The target is an Immunity 22 family protein from Bacillaceae.

Target sequence: MKEKVSIWVGNFESKDEFLNYTNTEYTEDGDSISSNFEKDFNLIYYDRDLIEKEWVSQSKNNIKDLLKDFSYIDQLIQQFNYTNCEKKFNAAILIYNMEYNAKERKVKFKSNELEFVGVYQYRISIDDRW

Starting minibinder: MKEAKEKPTLKDYEELKRAKELAKELEETDDSEIQLAKIKEIEKILEKIENKLPHDFTKLKLIIFYFLRKIKERNQ

Folding the sequences together gives this model.
């Protein structure tokens, strides 16, 4: 059975801006507060332990380069219709075991932006690259 | 200690190697009791090292989730 992963790419002015947008916060009482990422894309139920995210200082126009250190990238790049993007990106978010199907595809705020790329498939494998 | 992170030691990296070996062993059997015992050992290792090592544990967690689901499906 193939598993699902949902992928976003974007541009953020700094690592701090990226982390502030994507991190879950907690109230003084310990209740979780959805991140702005989770709010903007209406993400209700996913396993926060199964998110991979990265910001890089040098924008990439090749999705393979942007995602090179993410889990299962070798399987994911085979599913992309193109590896060179018309636009450069410096941030990526992957949520494993989640099939995003909400209507929001892109958000912009301040000088930052994030765009849903698609839902991709992978198979659990255990290799030596970890 | 949440506020003061200890430096990683060689024993911490040996624990990571052990966890990866246990994950590979999950594929070697379909016995749910054996798989669950190995998953519990991996989870104990993660509790010790997840916040000490600069390693990305997402793949290991995905493997655990997959096999826990397979165990649940067998026991239906």
């Amino acid at each position: 059975m193939k598993e699902k992963v949902s992928i976003w790419v974007g541009n953020f002015e700094s690592k701090d801006e990226f982390l502030n947008y994507t991190n879950t916060e907690y109230t003084e009482d310990g209740d979780s507060i959805s991140s702005n990422f989770e709010k903007d894309f209406n993400l209700i139920y996913y396993d926060r332990d199964l998110i991979e995210k990265e910001w890089v200082s040098q924008s990439k126009n090749n999705i393979k380069d942007l995602l090179k250190d993410f889990s299962y990238i070798d399987q994911l790049i085979q599913q992309f219709n193109y590896t060179n993007c018309e636009k450069k990106f410096n941030a990526a978010i992957l949520i494993y075991n989640m099939e995003y199907n909400a209507k929001e595809r892109k958000v912009k705020f301040k000088s930052n932006e994030l765009e849903f790329v698609g839902v991709y498939q992978y198979r659990i494998s255990i290799d030596d690259r970890w | 200690m949440k506020e003061a992170k200890e430096k990683p030691t060689l024993k911490d990296y040996e624990e990571l190697k052990r966890a990866k070996e246990l994950a590979k062993e999950l594929e070697e059997t379909d016995d749910s009791e054996i798989q669950l015992a190995k998953i519990k050992e991996i989870e104990k290792i993660l509790e010790k090292i997840e916040n000490k090592l600069p390693h990305d544990f997402t793949k290991l967690k995905l493997i655990i989730f997959y096999f826990l689901r397979k165990i649940k499906e067998r026991n239906q």

All structures and binding effects here were computed rather than measured, and may be mistaken.

## Mutant 1: positions 20 and 62

The starting design was the first template, the best design so far against which a mutant was compared. Two substitutions were made together: lysine 20 to methionine and leucine 62 to tyrosine. In the binder's first helix, Lys20 lay against target Trp130 and hydrogen-bonded to its backbone. In the third helix, Leu62 sat among target Leu50, Tyr72 and Tyr96.

Benchmarked against the template, the mutant ranked far lower for predicted binding and could not be placed reliably on the target. Methionine cannot donate lysine's hydrogen bond, and tyrosine may have been too large for the leucine's site, but the two effects could not be separated.

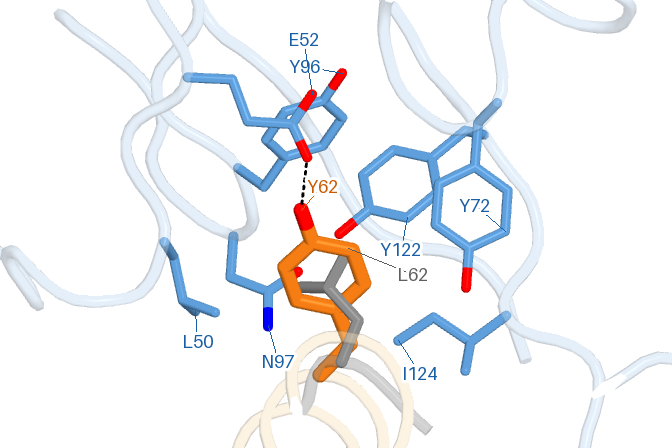
Binder leucine 62 to tyrosine near target Leu50, Tyr72 and Tyr96, with the old side chain gray, the new one orange and target residues blue. In every panel, a dashed line is a polar contact in that particular model; the description keeps to bonds found in a majority of the models.

## Mutant 2: position 27

Glutamate 27, which rested on target Ile126 from the first helix, was changed to isoleucine.

The substitution was expected to leave the complex about as strong as before. Ile27 kept the contact with Ile126, while binder Lys24 lost its salt bridge to target Asp128. Any benefit from the more hydrophobic partner may have been offset, or neither interaction mattered much. The template was kept.

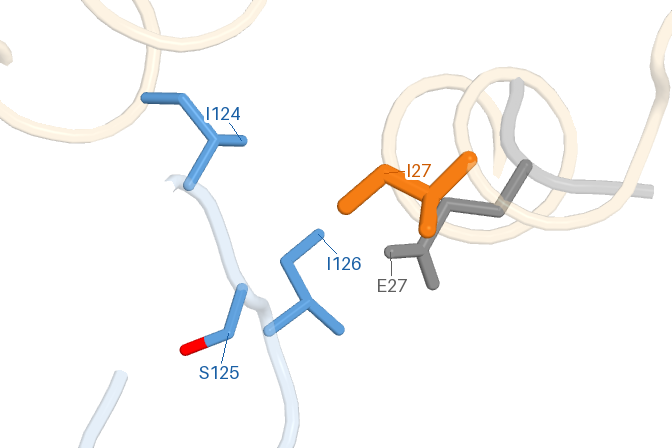
Binder glutamate 27 to isoleucine beside target Ile124, Ser125 and Ile126.

## Mutant 3: positions 58 and 69

This mutant combined threonine 58 to aspartate with arginine 69 to glycine, both in the third helix. Thr58 had touched target Glu52 and Tyr96, and Arg69 had formed a salt bridge with target Glu3.

For this pair, predicted binding was much lower, and no dependable binding mode emerged. Aspartate would bring a negative charge close to Glu52, while glycine removes the salt bridge and tends to destabilize helices. Either could have contributed.

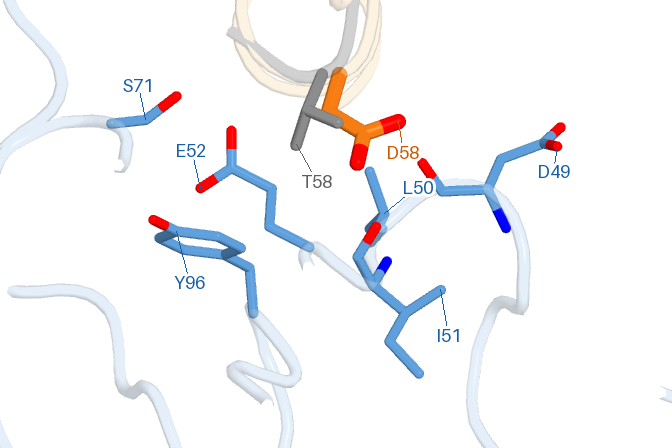
Binder threonine 58 to aspartate near target Glu52 and Tyr96, with the mutant laid onto the template's pose.

## Mutant 4: position 59

Lysine 59, in the third helix, became tyrosine. The lysine had run alongside target Ser71, Tyr72 and Trp130 and paired with target Asp127.

Taken on its own, the substitution appeared to disfavor binding strongly in the prediction, which left the binder's position uncertain. A broad, rigid ring probably could not follow the path of a slender lysine between those residues, and it also gave up the positive charge.

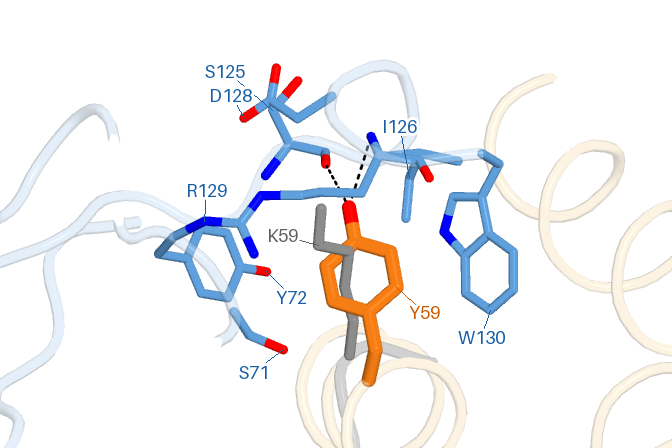
Binder lysine 59 to tyrosine among target Ser71, Tyr72 and Trp130.

## Mutant 5: position 20

Next came lysine 20 to glutamine alone, at the binder residue that touched target Trp130 and donated a hydrogen bond to its backbone.

This yielded a binder predicted to grip less firmly than the template, with no trustworthy placement. Glutamine can donate hydrogen bonds, but it is shorter and neutral. Trp130 ends the target chain shown, so lysine's reach and charge may both suit that terminus. The loss of Lys20 could therefore explain some of mutant 1's result.

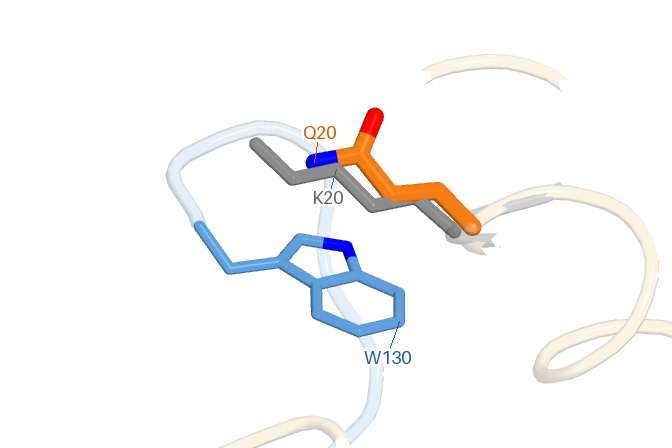
Binder lysine 20 to glutamine beside target Trp130.

## Mutant 6: positions 24 and 66

Lysine 24 to alanine was paired with tyrosine 66 to threonine. Lys24, in the first helix, had contacted target Ile126 and Asp128, while Tyr66, in the third, had leaned on target Ile124.

Against the template, the mutant ranked lower for predicted binding, and its contacts could not be assigned with confidence. Both substitutions shortened side chains that covered target isoleucines, so lost hydrophobic packing was a plausible cause, though neither was tested alone.

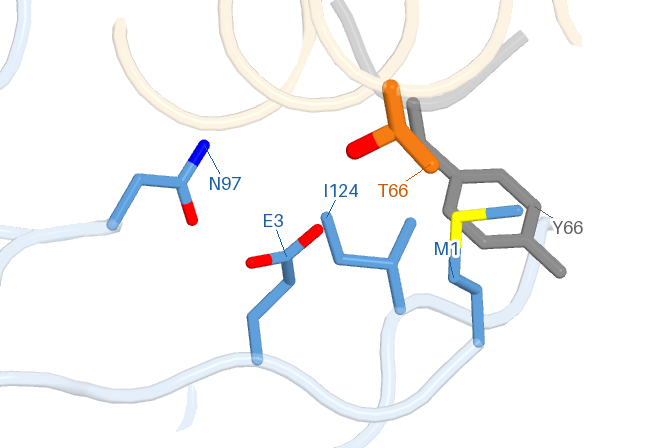
Binder tyrosine 66 to threonine near target Asn97 and Ile124.

## Mutant 7: position 69

Arginine 69, the binder's salt-bridge partner for target Glu3, was changed to isoleucine.

The complex was expected to be essentially unchanged in strength, and the template stayed. Ile69 only grazed target Lys2, and the bridge from binder Lys59 to target Asp127 also disappeared. Both ion pairs thus seemed dispensable. In hindsight, mutant 3 more likely suffered from Asp58, or from glycine's effect on the helix, than from the missing arginine.

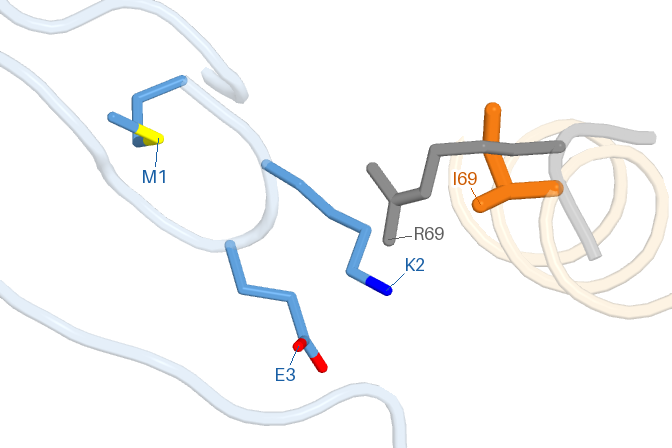
Binder arginine 69 to isoleucine near target Met1, Lys2 and Glu3.

## Mutant 8: position 62

Leucine 62 to glutamine altered the binder side chain nestled among target Leu50, Tyr72 and Tyr96.

For Gln62, computed binding was far lower, and no reliable complex was obtained. Glutamine is close to leucine in size, but its amide would be costly to bury among hydrophobic groups. Together with mutant 1, this suggested a site that needs a nonpolar side chain of moderate bulk.

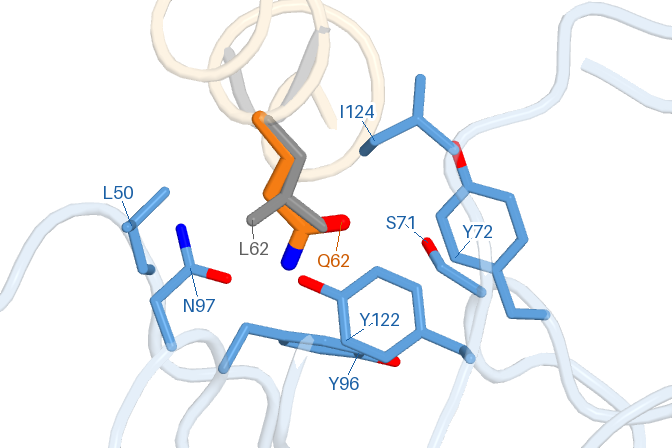
Binder leucine 62 to glutamine among target Leu50, Tyr72 and Tyr96, with the mutant laid onto the template's pose.

## Mutant 9: positions 27 and 69

Glutamate 27 to tyrosine was combined with arginine 69 to leucine. The original residues had met target Ile126 and Glu3, respectively.

Taken together, the substitutions appeared roughly neutral for predicted binding and were not carried forward. Tyr27 still lay on Ile126, and Leu69 settled against target Lys2. Binder Leu62 gained contact with target Ile124, while Lys24 again lost its bridge to target Asp128. Positions 27 and 69 both looked tolerant, perhaps because they lay at the rim of the interface.

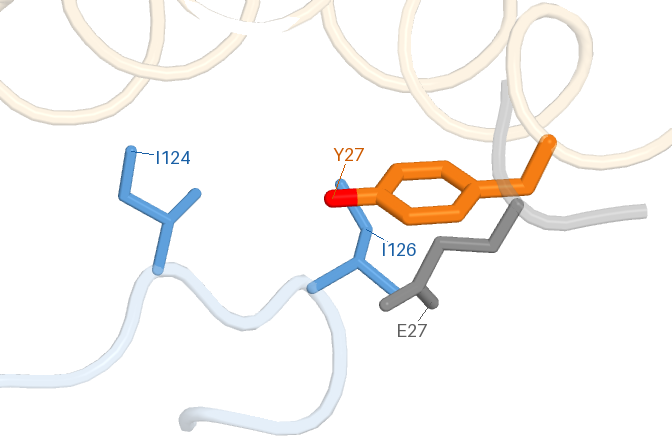
Binder glutamate 27 to tyrosine beside target Ile124 and Ile126.

## Mutant 10: positions 58 and 67

Threonine 58 to valine came with phenylalanine 67 to tyrosine, both in the third helix. Thr58 had sat against target Glu52 and Tyr96, whereas Phe67 had made no consistent contact with the target.

The pair yielded a binder predicted to grip far more firmly, and it became the template. Val58 kept the threonine's partners, and Tyr67 remained out of steady contact. Binder His55 now hydrogen-bonded to target Glu52 and lay against both it and Asp69. Binder Ala23 lost touch with target Trp130, and Lys59 lost its bridge to Asp127.

Valine keeps threonine's branched shape but replaces the hydroxyl with a methyl, which may have suited Tyr96 and helped seat the start of the helix. An indirect contribution from Tyr67 could not be excluded.

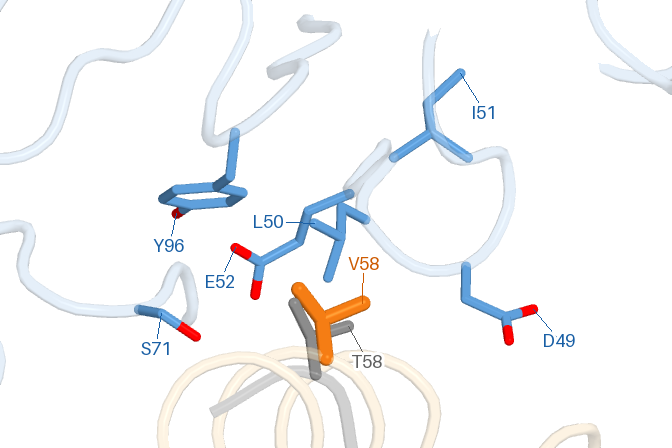
Binder threonine 58 to valine near target Leu50, Glu52 and Tyr96.

## Mutant 11: position 65

Phenylalanine 65, in the third helix, was changed to valine. In the current template, its ring only brushed target Asn97.

Compared with that template, the mutant ranked higher for predicted binding and replaced it. Val65 made equally little contact with Asn97, but binder Lys61 now reached target Leu50. Removing a bulky ring that did little at the interface may have let the helix settle closer.

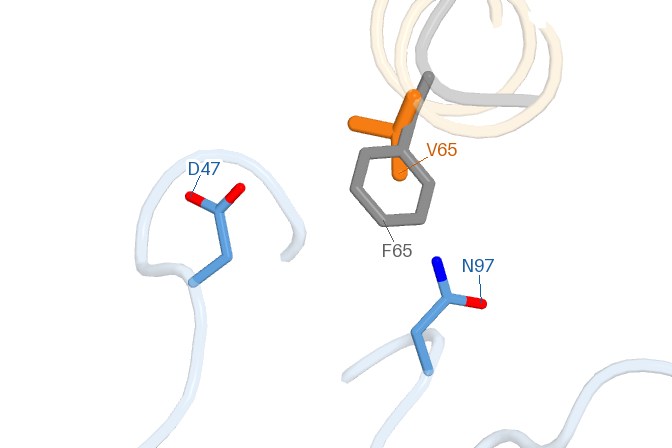
Binder phenylalanine 65 to valine near target Asp47 and Asn97.

## Mutant 12: position 24

Lysine 24 to arginine retained the positive charge of a binder residue that touched target Ile126 and paired with Asp128.

The substitution was expected to leave the complex about as stable, so it was not retained. Arg24 stayed on Ile126 but exchanged the salt bridge for a hydrogen bond to the backbone of target Trp130. Either long side chain could apparently cover the isoleucine, and the choice of polar partner seemed to matter little.

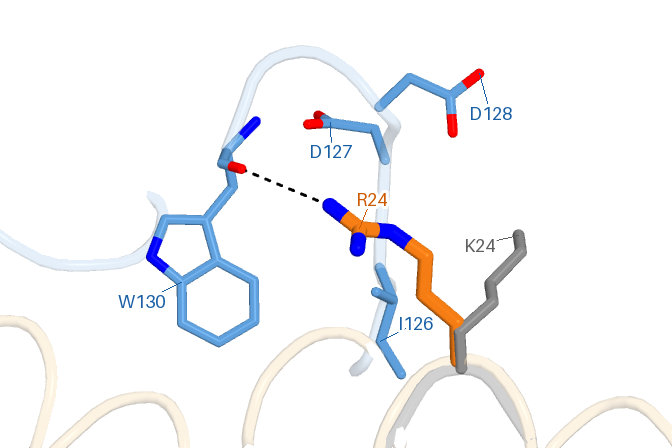
Binder lysine 24 to arginine near target Ile126, Asp128 and Trp130.

## Mutant 13: position 59

Lysine 59 was now changed to valine. In this template, it touched target Ser71, Tyr72 and Trp130 without the earlier salt bridge.

For Val59, predicted binding was much lower. Of those partners, valine retained only Trp130, and binder His55 lost contact with target Phe70. A new salt bridge between binder Glu3 and target Lys15 did not compensate. With both tyrosine and valine faring badly, the position seemed to need lysine's long, narrow, flexible chain, and possibly its charge.

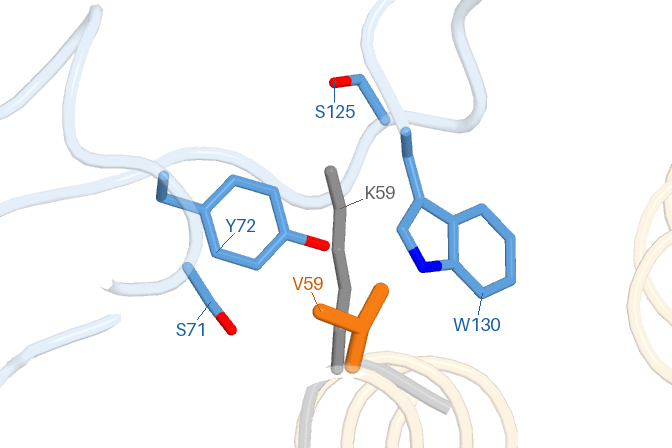
Binder lysine 59 to valine among target Ser71, Tyr72 and Trp130.

## Mutant 14: position 1

Methionine 1 to alanine changed the loop at the binder's N-terminus, where the methionine had no persistent contact with the target.

By itself, the substitution appeared to favor binding in the prediction, and the mutant became the template. Ala1 made no lasting contact either, so the contacts did not explain the gain.

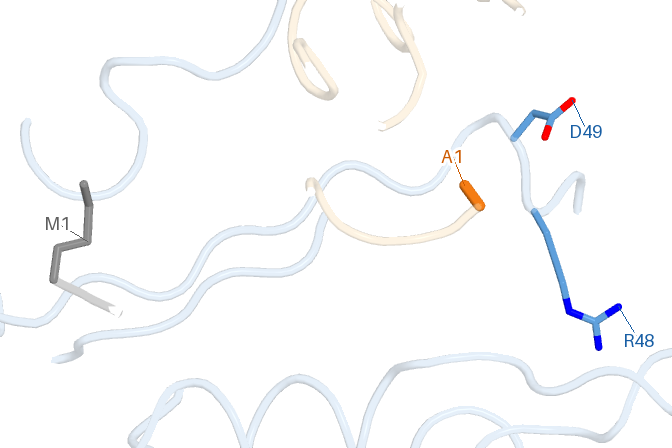
Binder methionine 1 to alanine with target Arg48 and Asp49, and the old binder laid onto the new pose.

## Mutant 15: position 58

Valine 58, which lay against target Glu52 and Tyr96, was changed to leucine.

This gave a binder predicted to hold the target far less firmly than the template. Leu58 kept both partners and added target Leu50, but neighboring binder Phe57 lost contact with target Asp49. The longer side chain may have propped the helix away from the surface. Hydrophobicity alone seemed insufficient here without a compact shape.

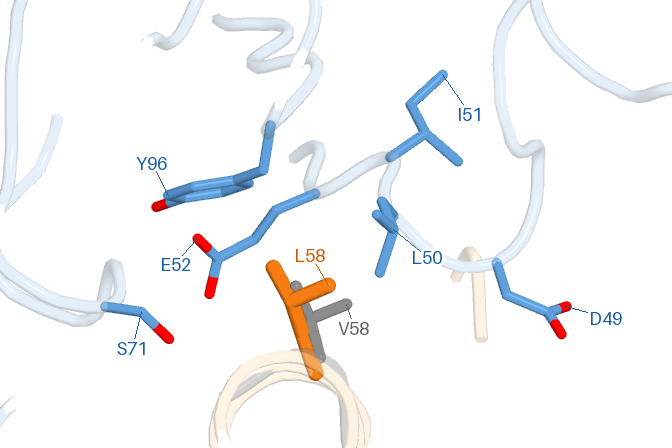
Binder valine 58 to leucine near target Asp49, Leu50, Glu52 and Tyr96.

## Mutant 16: position 55

Histidine 55, near the start of the third helix, became asparagine. The histidine had hydrogen-bonded to target Glu52 and Glu54, rested against Glu52, Asp69 and Phe70, and made a backbone hydrogen bond with Ser71.

Benchmarked against the template, the mutant ranked far lower for predicted binding. Asn55 held no stable contact, and its neighbors rearranged. Binder Asp56 lost its hydrogen bond to target Trp130 and approached the like-charged Glu52. Binder Phe57 and Lys59 lost target Asp49 and Ser71, respectively, while Val58 picked up Leu50. Asparagine's smaller amide probably could not provide both the hydrogen bonds and the packing of the imidazole ring.

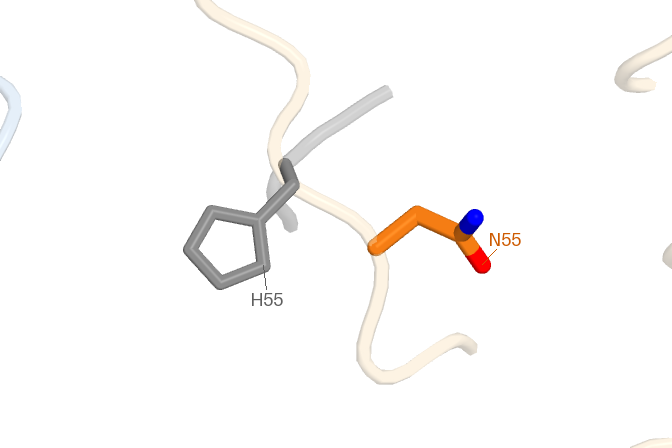
Binder histidine 55 to asparagine, with the old binder laid onto the new pose and no target residue close enough to be drawn.

## The resulting design

The best design was mutant 14, which ranked far above the start for predicted binding and had a confidently modelled interface. It carried methionine 1 to alanine, threonine 58 to valine, phenylalanine 65 to valine and phenylalanine 67 to tyrosine.

Final sequence: AKEAKEKPTLKDYEELKRAKELAKELEETDDSEIQLAKIKEIEKILEKIENKLPHDFVKLKLIIVYYLRKIKERNQ

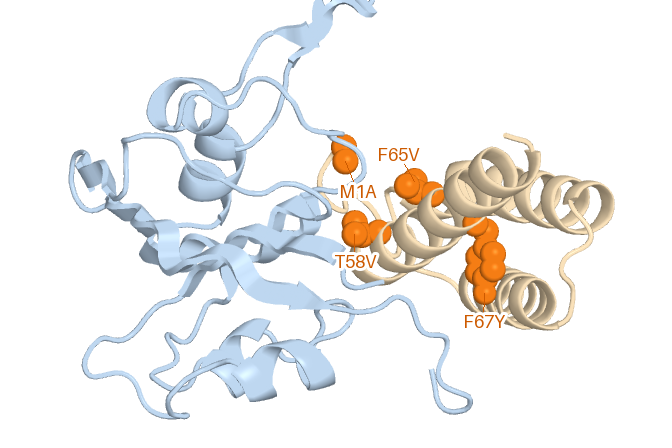
The final complex, with the target pale blue, the binder pale orange and side chains that differ from the start as orange spheres.

The predictions favored an interface carried mainly by the binder's third helix. They preferred histidine at 55 against the target's acidic Glu52 and Glu54, and a compact valine at 58 against Glu52 and Tyr96. Position 59 called for a long, slender lysine along Ser71, Tyr72 and Trp130, and position 62 for a leucine among Leu50, Tyr72 and Tyr96. Valine was preferred to phenylalanine at 65.

From the first helix, the predictions favored Lys20 at target Trp130. Substantial side chains at binder positions 24 and 66, covering target Ile126 and Ile124, also looked worth keeping, although they were only shortened together. Positions 27 and 69 were permissive, and the salt bridges to target Glu3, Asp127 and Asp128 seemed expendable.

The predictions argued against extra length and probably negative charge at 58, a bulky ring or short branched side chain at 59, a polar group at 62, and neutral amides in place of Lys20 or His55.